Designing a minibinder for a DUF3467 domain-containing protein

The target is a DUF3467 domain-containing protein from Actinomycetes.

Target sequence: MSEPSQPQPSMPRRLSLSTSPDIESGVYADFVSVWHQPHQFVLDFSVHTSPPQVVEADGKQVLNVPARMVARVRLRPEQIFEIMKALNQQLSRWEKEQGRAPRPEEPPTGRPPADG

Starting binder: QKYYKIPILIFPRGGSGRQIYLQVIRLMLALLKGLAQMKVTKKMKEQNEDLMKQMIKRLRWRRREEGEDDEELKELEDEAAAVLEIFRKQ

The predicted pose of the binder on its target:
């Protein structure tokens, strides 16, 4: 008789995380490249291996940036959305710690919120 | 096997609070641009549109603090608006 558009009320979640010394050390990365296939994202984390070099290609000067990939992570689109939410939340927290606007949703006075 | 490229993000070592803010925004935009090129559920499309609107609102607030003629923030806001239009056309 029910038509659930949502699952049953969820129980509390507990993260059981296993790790090792190699994983806990982590990897340093200088930049990330974001790619996607039709149904997954690929994030390539890299480090610079040498200073940038000016090289000539096809009669033009090009800045060559030598780099090495240190990690590749594959994620589903649903996971990318969750990462986006986390980034947005952490950016707001970080701005608050920097002493910037504590309520980013508060528009200038006298204006009602636009809602659809 | 098809690959859709998204602009590469470079996170500078160290930086001012402004530079960190801009790099996080650029990463978020790169991810949203990738999502805009995928076939996603209607629910995900609506959620992505909402997050895009929040990002545009954040950028507008930042421009009010740093100056309406800040070219870098204006470019990011324009880019975000363009991505939002892609979601709306799907």
């Amino acid at each position: 008789m029910s038509e659930p558009s949502q699952p049953q009320p969820s129980m509390p979640r507990r993260l059981s995380l296993s790790t090792s010394p190699d994983i806990e050390s982590g990897v340093y990365a200088d930049f990330v490249s974001v790619w996607h296939q039709p149904h997954q994202f690929v994030l390539d984390f890299s480090v610079h291996t040498s200073p940038p070099q000016v090289v000539e290609a096809d009669g033009k000067q090009v800045l060559n940036v030598p780099a090495r990939m240190v990690a590749r992570v594959r994620l589903r689109p649903e996971q990318i959305f969750e990462i986006m939410k986390a980034l947005n939340q952490q950016l707001s927290r970080w701005e608050k710690e920097q002493g910037r606007a504590p309520r980013p949703e508060e528009p200038p006075t006298g204006r009602p919120p636009a809602d659809g | 096997q098809k690959y859709y490229k998204i602009p590469i993000l470079i996170f500078p070592r160290g930086g001012s609070g402004r530079q960190i803010y801009l790099q996080v925004i650029r990463l978020m935009l790169a991810l949203l641009k990738g999502l805009a090129q995928m076939k996603v559920t209607k629910k995900m499309k609506e959620q992505n549109e909402d997050l895009m609107k929040q990002m545009i609102k954040r950028l507008r607030w930042r421009r009010r603090e740093e100056g309406e003629d800040d070219e870098e923030l204006k470019e990011l806001e324009d880019e975000a608006a363009a991505v939002l239009e892609i979601f709306r056309k799907q």

However plausible they look, all structures and binding effects here are computed, not measured.

The starting binder is the parent for our first trial. Do the mutations Lys5His, Ile10Pro and Met38Phe improve or spoil its binding? Lys5 rests on target Trp35, Ile10 grazes target Asp30 and Phe31, and Met38, in a loop, meets target His36, Gln40, Phe41 and Pro77.

Prediction: They seem to do neither, so the parent stays. His5 hydrogen-bonds to target Ser33, Pro10 meets target Asp30, and Phe38 trades target Gln40 for His39, its ring apparently substituting adequately for methionine.

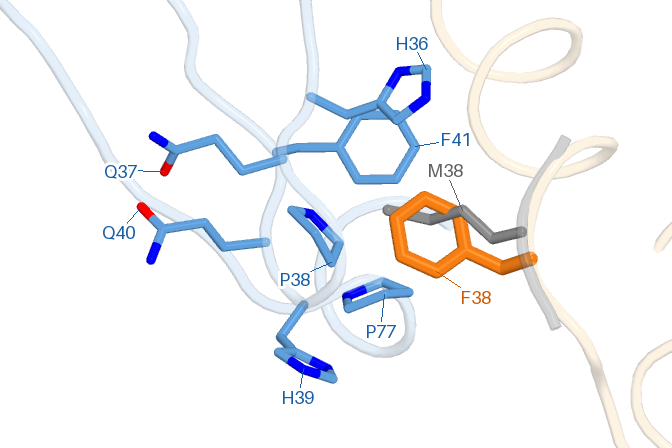
Met38Phe near target His36, Phe41 and Pro77, with the old side chain gray, the new one orange and target residues blue. Dashes in these pictures mark polar contacts in a single prediction; the description keeps to bonds found in a majority of the models.

Your verdict on Lys5Ile, Phe11Tyr and Gly34Ile: tighter, looser or the same? Phe11 touches target Val32 and shares a backbone hydrogen bond with target Asp30, while Gly34 skims target His36 and Phe41.

Prediction: Looser. Ile5 shifts to target Phe31, and Tyr11 loses steady contact. Ile34 presses on target Val34, His36 and Phe41, possibly crowding a spot that suits glycine.

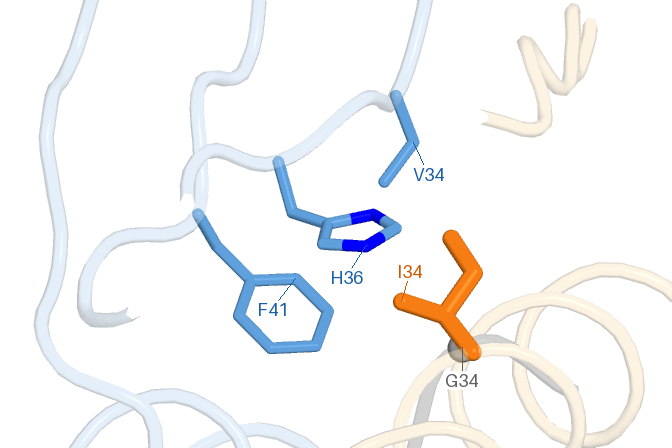
Gly34Ile beside target Val34, His36 and Phe41.

Is binding increased, decreased or unchanged by Val24Ile and Arg58Met? Both original residues touch target Leu91. Arg58, on the binder's second helix, also hydrogen-bonds to target Asn88 and Ser92 and forms a salt bridge with target Glu95.

Prediction: Decreased. Ile24 keeps its contact, but Met58 only brushes target Leu91. Losing arginine's polar bonds is the likely cost.

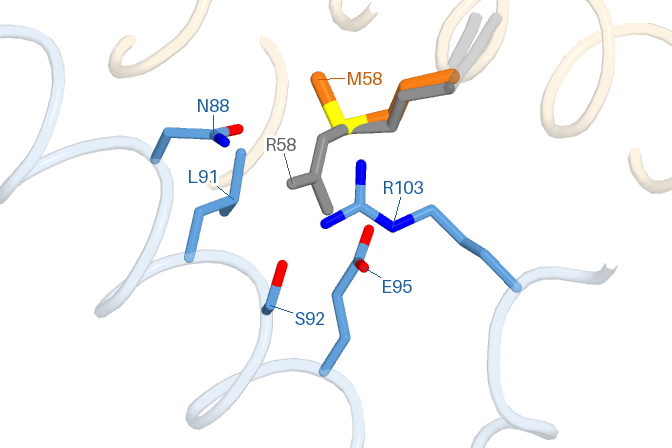
Arg58Met facing target Asn88, Leu91, Ser92 and Glu95.

Suppose we can afford only improvements. Do Lys2Glu, Met38Phe and Trp61Arg qualify? Lys2 has no steady partner, Met38 lies against target Phe41 and its neighbors, and Trp61 touches target Ala101.

Prediction: They don't; binding is flat. Phe38 adds target Pro38 and His39, Glu2 hardly reaches the target, and Arg61 lets go, suggesting that the tryptophan's contact is dispensable.

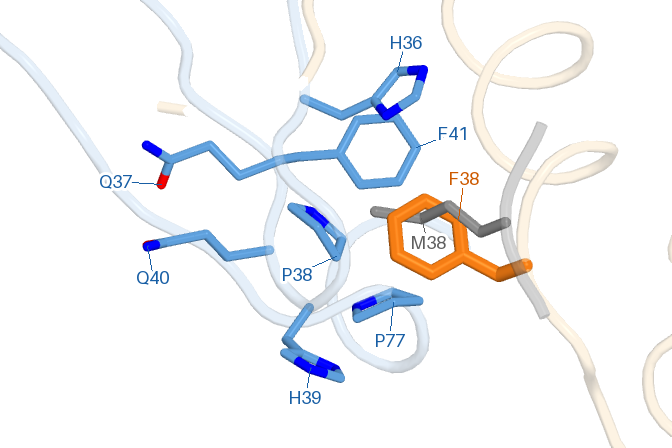
Met38Phe among target His36, Pro38, His39 and Phe41.

Would Gln1Thr and Arg58Lys help or hurt? Gln1 makes no lasting contact, whereas Arg58 engages target Asn88, Leu91, Ser92 and Glu95.

Prediction: Apparently neither. Thr1 stays free, and Lys58 loses the salt bridge but keeps the hydrogen bonds to target Asn88 and Ser92. Set beside methionine's result, this suggests those hydrogen bonds matter more.

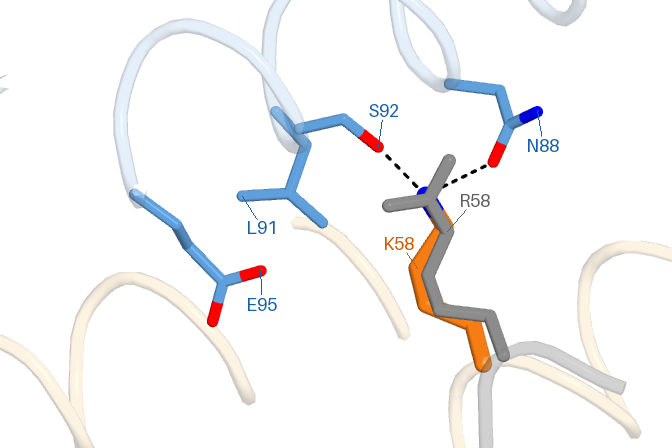
Arg58Lys opposite target Asn88, Ser92 and Glu95.

Do Leu31Ile and Gln47Phe make binding tighter, looser or no different? Leu31, on the binder's first helix, sits among target Val34, Phe41, Ile80 and Met84, and Gln47 leans on target Phe81.

Prediction: Looser. Ile31 loses target Phe41, while Phe47 adds target Lys85. Isoleucine's branching near the backbone may suit the helix poorly, but either mutation could be responsible.

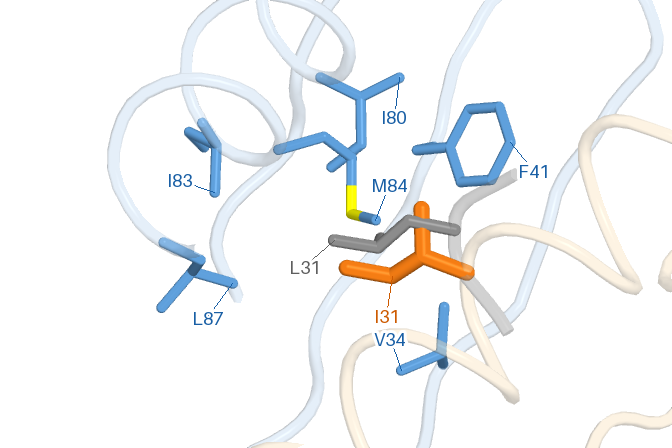
Leu31Ile among target Val34, Phe41, Ile80 and Met84.

How would you classify the effect of Ile10Tyr, Val24Leu and Leu27Lys on binding? Ile10 skims target Asp30 and Phe31, while Val24 and Leu27 cover target Leu91 and Leu87, respectively.

Prediction: Greatly decreased. No reliable bound arrangement emerges, so there are no new contacts to read. Putting lysine's charge against a nonpolar leucine is a plausible cause.

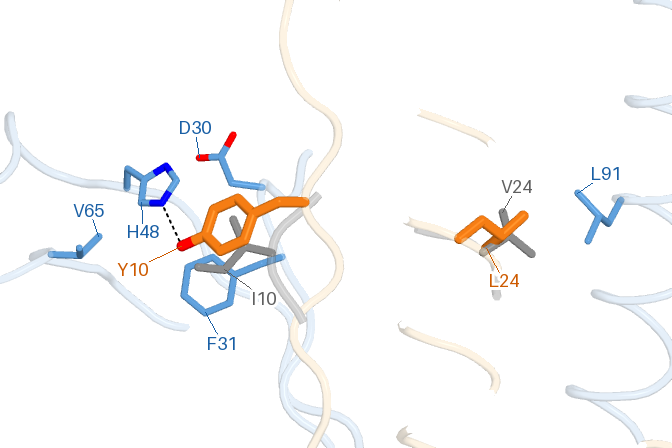
Ile10Tyr and Val24Leu with target Asp30, Phe31 and Leu91.

If only gains are worth paying for, do Met28Gln, Met38Gln and Arg64Val qualify? Met28 touches target Leu87 and Asn88, Met38 spans target His36, Gln40, Phe41 and Pro77, and Arg64 is unengaged.

Prediction: They don't; binding goes down. Gln28 hydrogen-bonds to target Asn88, Val64 reaches target Pro108, and Gln38 bonds to target Gln37's backbone but leaves target Pro77. The new polar bonds may not repay the loss of methionine's oily surface.

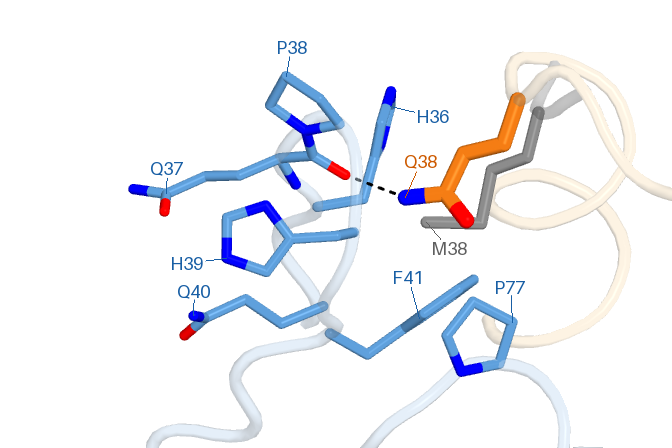
Met38Gln near target His36, Gln37, Phe41 and Pro77.

Do Leu31His, Lys57Arg and Glu65Lys tend to improve or spoil binding? Leu31 faces the patch around target Ile80, Lys57 grazes target Pro104, and Glu65 pairs with target Arg100.

Prediction: They spoil it badly, leaving the binder's placement uncertain. Polar histidine probably suits the greasy patch poorly, and Lys65 may repel target Arg100.

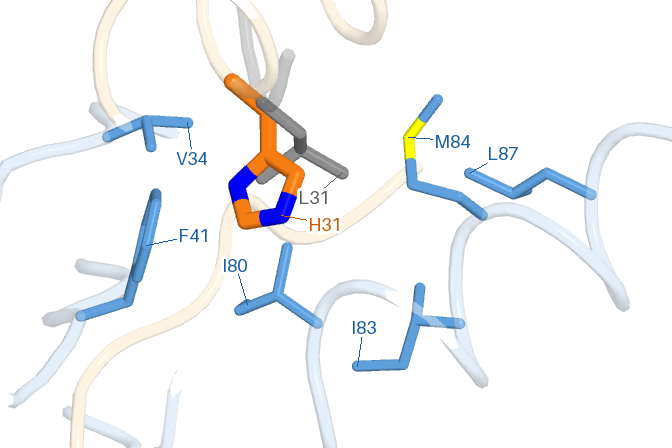
Leu31His, laid onto the parent's pose, near target Val34, Phe41, Ile80 and Met84.

Tighter, looser or the same with Phe11Trp, Leu31Ala and Glu65His? The original residues meet, respectively, the target's Asp30 and Val32, its Ile80 patch, and its Arg100.

Prediction: About the same. Trp11 only brushes target Asp30, Ala31 retains just target Met84, and His65 loses the salt bridge. The contacts do not explain why these losses cost so little.

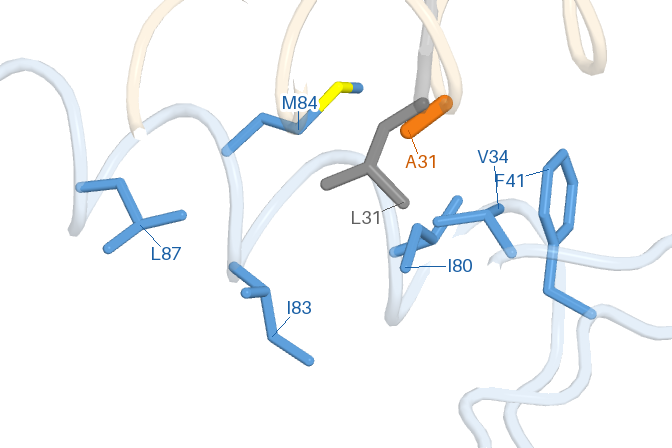
Leu31Ala facing target Val34, Ile80 and Met84.

Do Pro7Ser and Met55Leu leave binding increased, decreased or unchanged? Neither Pro7, in the binder's strand, nor Met55, in its second helix, steadily touches the target.

Prediction: Greatly increased, and this design becomes the parent. Ser7 lightly meets target Val32 and Ser33, Leu55 stays off the interface, and binder Leu35 and Met44 gain target Phe81. Proline lacks the backbone NH used in strand pairing, so serine may make a better strand, though Leu55 could also help within the fold.

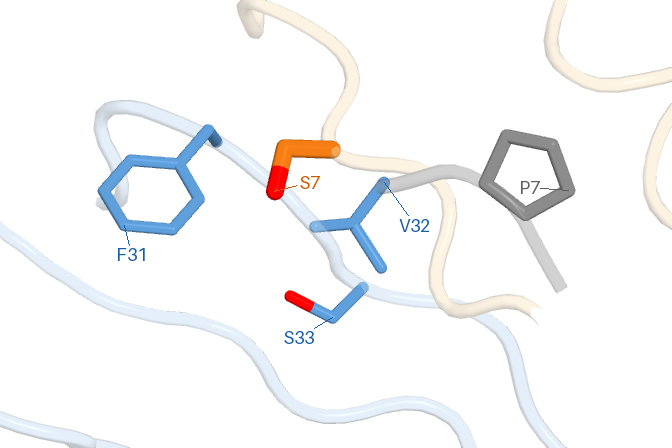
Pro7Ser beside target Phe31, Val32 and Ser33, with the old binder laid onto the new pose.

Would Leu32Gly, Gln47Lys and Asn48Ser fit a budget reserved for improvements? Leu32 contacts target Met84, and Gln47 rests on target Phe81, which binder Asn48 grazes.

Prediction: They would; binding goes up, and all three pass into the new parent. Gly32 nearly releases target Met84, while Lys47 and Ser48 stay by target Phe81. Elsewhere, binder Tyr3 gains target Val42, and binder Ile6 gains target His36 and Phe41. Local contacts offer no explanation, but the strand may settle better.

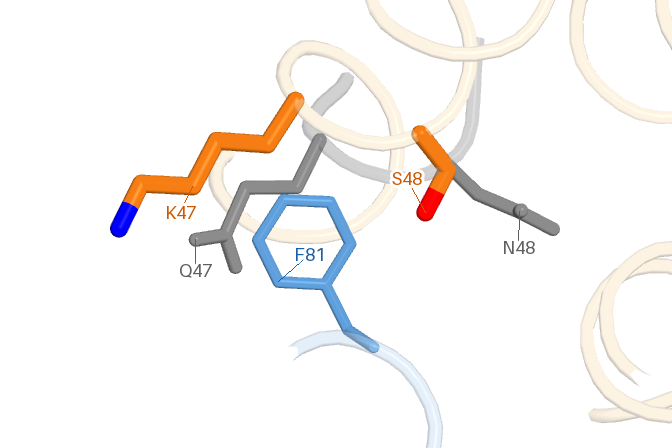
Gln47Lys and Asn48Ser next to target Phe81.

Are Leu9Phe, Ile20Trp and Met38Leu likely to improve or spoil binding? Leu9 meets target Val32 through packing and a backbone bond, Ile20 touches target Trp94, and Met38 still spans target His36, Gln40, Phe41 and Pro77.

Prediction: They tend to spoil it. Trp20 adds target Gln90, but Phe9 keeps only the backbone bond, and Leu38 exchanges target His36 and Gln40 for Pro38. The lost packing may outweigh the additions.

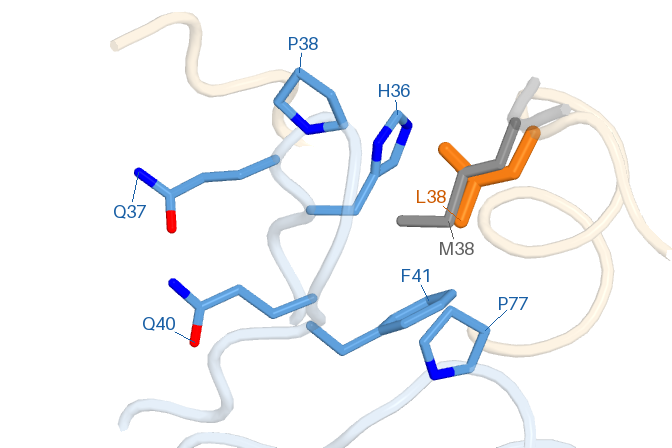
Met38Leu among target His36, Pro38, Gln40 and Phe41.

What is your verdict on Leu35Met, Arg62His and Arg64Ile? Leu35 nestles against target Phe41, Pro77 and Phe81, Arg62 forms a salt bridge with target Glu95, and Arg64 touches target Pro113.

Prediction: About the same binding, so the parent stays. Met35 adds target Ile80, His62 hydrogen-bonds to target Glu95, and Ile64 disengages. Flexible methionine seems to fit where leucine does.

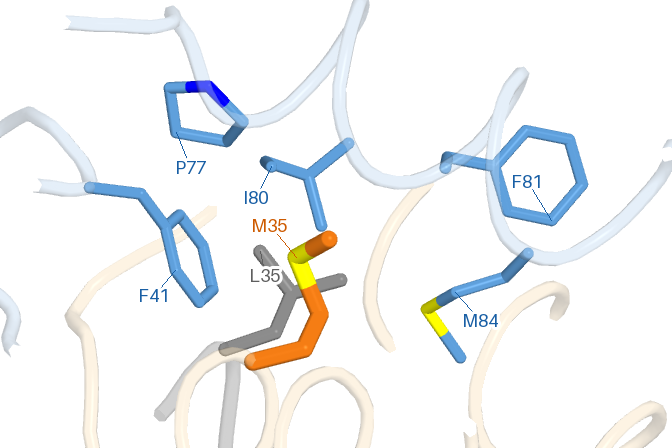
Leu35Met against target Phe41, Pro77, Ile80 and Phe81.

Increased, decreased or unchanged with Tyr3Asp, Ile25Tyr and Met38Thr? Tyr3 lies on target Trp35, Gln37 and Val42, Ile25 on target Leu91, and Met38 on its usual four partners.

Prediction: Binding is decreased. Tyr25 keeps target Leu91, but Asp3 only skims target His36 and Gln37, and Thr38 loses target Gln40 and Pro77. These two shorter, more polar side chains probably cover too little surface.

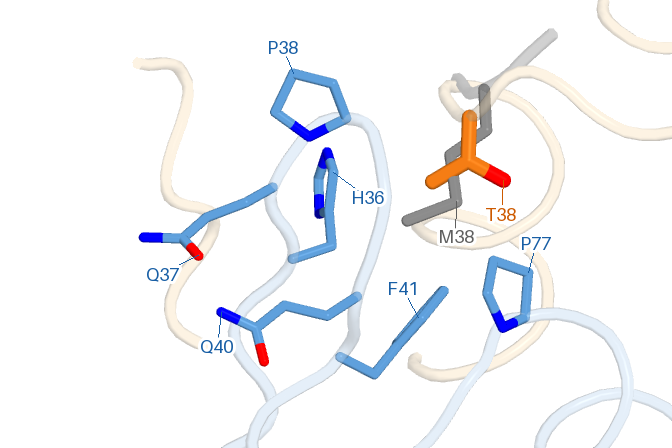
Met38Thr near target His36, Gln40, Phe41 and Pro77.

With funds only for better binders, do Leu35Phe and Arg62Lys qualify? Again, Leu35 sits between target Phe41, Pro77 and Phe81, and Arg62 pairs with target Glu95.

Prediction: They don't; binding falls sharply. Phe35 adds target Ile80 and Met84, but Lys62 has no steady partner, and binder Glu66 loses target Arg100. The rigid ring may overfill its site, with the lost salt bridges possibly adding to the cost.

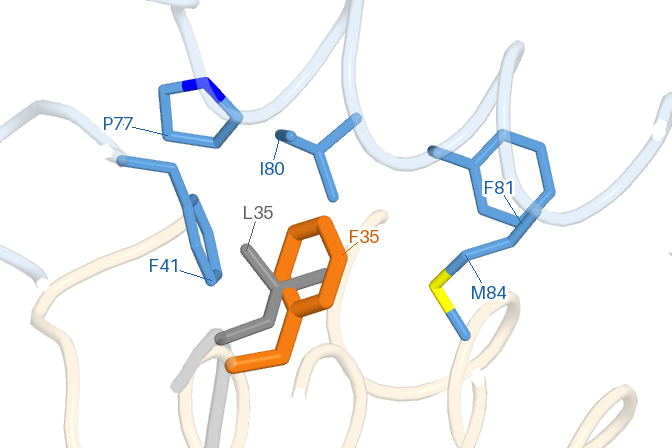
Leu35Phe against target Phe41, Pro77, Ile80, Phe81 and Met84.

Do Lys2Arg, Phe11Lys and Leu31Phe improve or spoil binding? In this parent, Lys2 grazes target His36 and Gln37, Phe11 covers target Ala29 through Val32 and Phe45, and Leu31 touches target Ile80 and Met84.

Prediction: Seemingly neither. Arg2 stays marginal and Lys11 merely brushes target Asp30, while Phe31 adds target Val34, Leu43 and Ile83. Gains and losses may cancel.

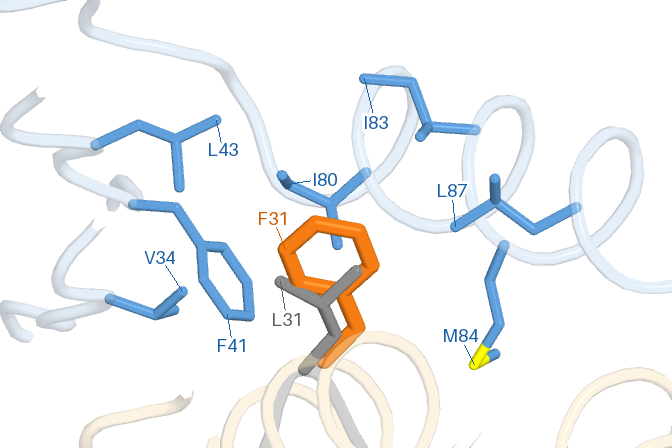
Leu31Phe among target Val34, Leu43, Ile80, Ile83 and Met84.

Tighter, looser or the same with Leu31Arg and Met52Arg? Leu31 rests on target Ile80 and Met84, and Met52 just reaches the latter.

Prediction: Much looser, with no dependable model of the complex. Bringing positive charges to this nonpolar patch is the likely cause.

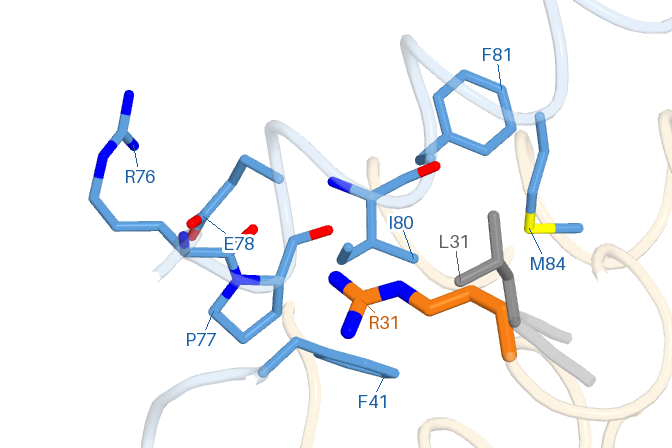
Leu31Arg, laid onto the parent's pose, near target Phe41, Ile80, Phe81 and Met84.

How would you classify binding with Ile6Tyr, Lys47Met and Glu65Gln? Ile6 shares a backbone bond with target Val34 and touches it along with target Trp35, His36 and Phe41. Lys47 leans on target Phe81, and Glu65 pairs with target Arg100.

Prediction: Decreased. Met47 keeps its contact and Gln65 lets go, while Tyr6 retains only target Trp35. Binder Tyr4 also loses its backbone bond to target His36, suggesting that the bulky new ring disturbs strand pairing.

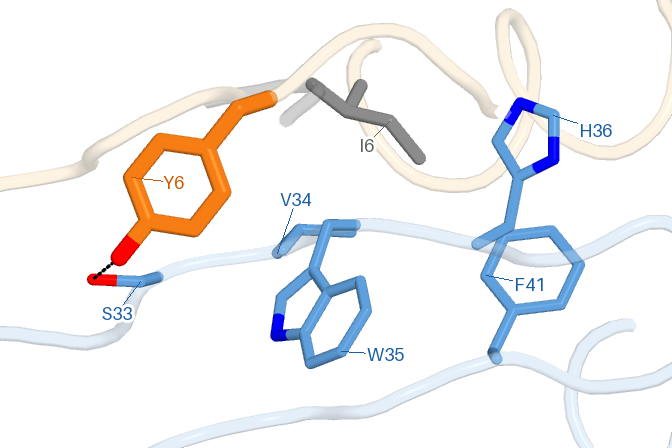
Ile6Tyr beside target Val34, Trp35, His36 and Phe41.

The best design comes from the twelfth trial and carries Pro7Ser, Leu32Gly, Gln47Lys, Asn48Ser and Met55Leu. It is predicted to bind far better than the start, with a confidently modelled interface.

Final binder: QKYYKISILIFPRGGSGRQIYLQVIRLMLALGKGLAQMKVTKKMKEKSEDLMKQLIKRLRWRRREEGEDDEELKELEDEAAAVLEIFRKQ

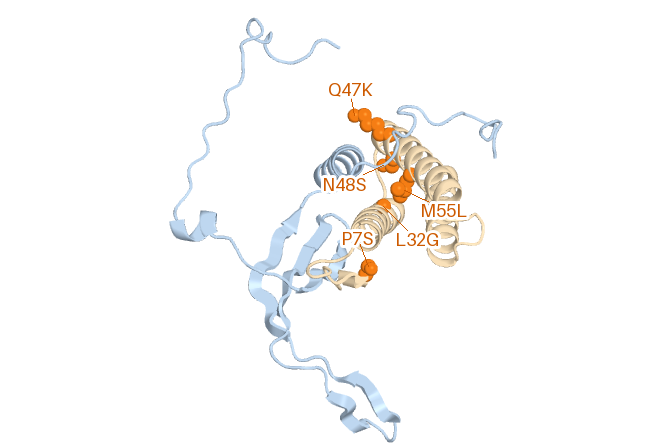
The final complex, with the target pale blue, the binder pale orange and the mutated side chains as orange spheres.

So what does this target want? The predictions favor a binder strand whose Tyr4, Ile6, Ser7 and Leu9 make backbone bonds to target His36, Val34 and Val32, with aliphatic side chains at binder positions 6 and 9. They favor nonpolar binder residues at 24, 27, 28, 31 and 35 along the target's helical face from Pro77 to Leu91, and methionine or phenylalanine at binder position 38. On the binder's second helix, they favor arginine or lysine at 58 for target Asn88 and Ser92, and arginine or histidine at 62 for target Glu95.

Because the mutations come in groups, the warnings are tentative. In the binder, the predictions disfavor proline at 7, lysine at 27, histidine or arginine at 31, extra bulk at 34, a ring at 6 or 35, and polar residues at 38.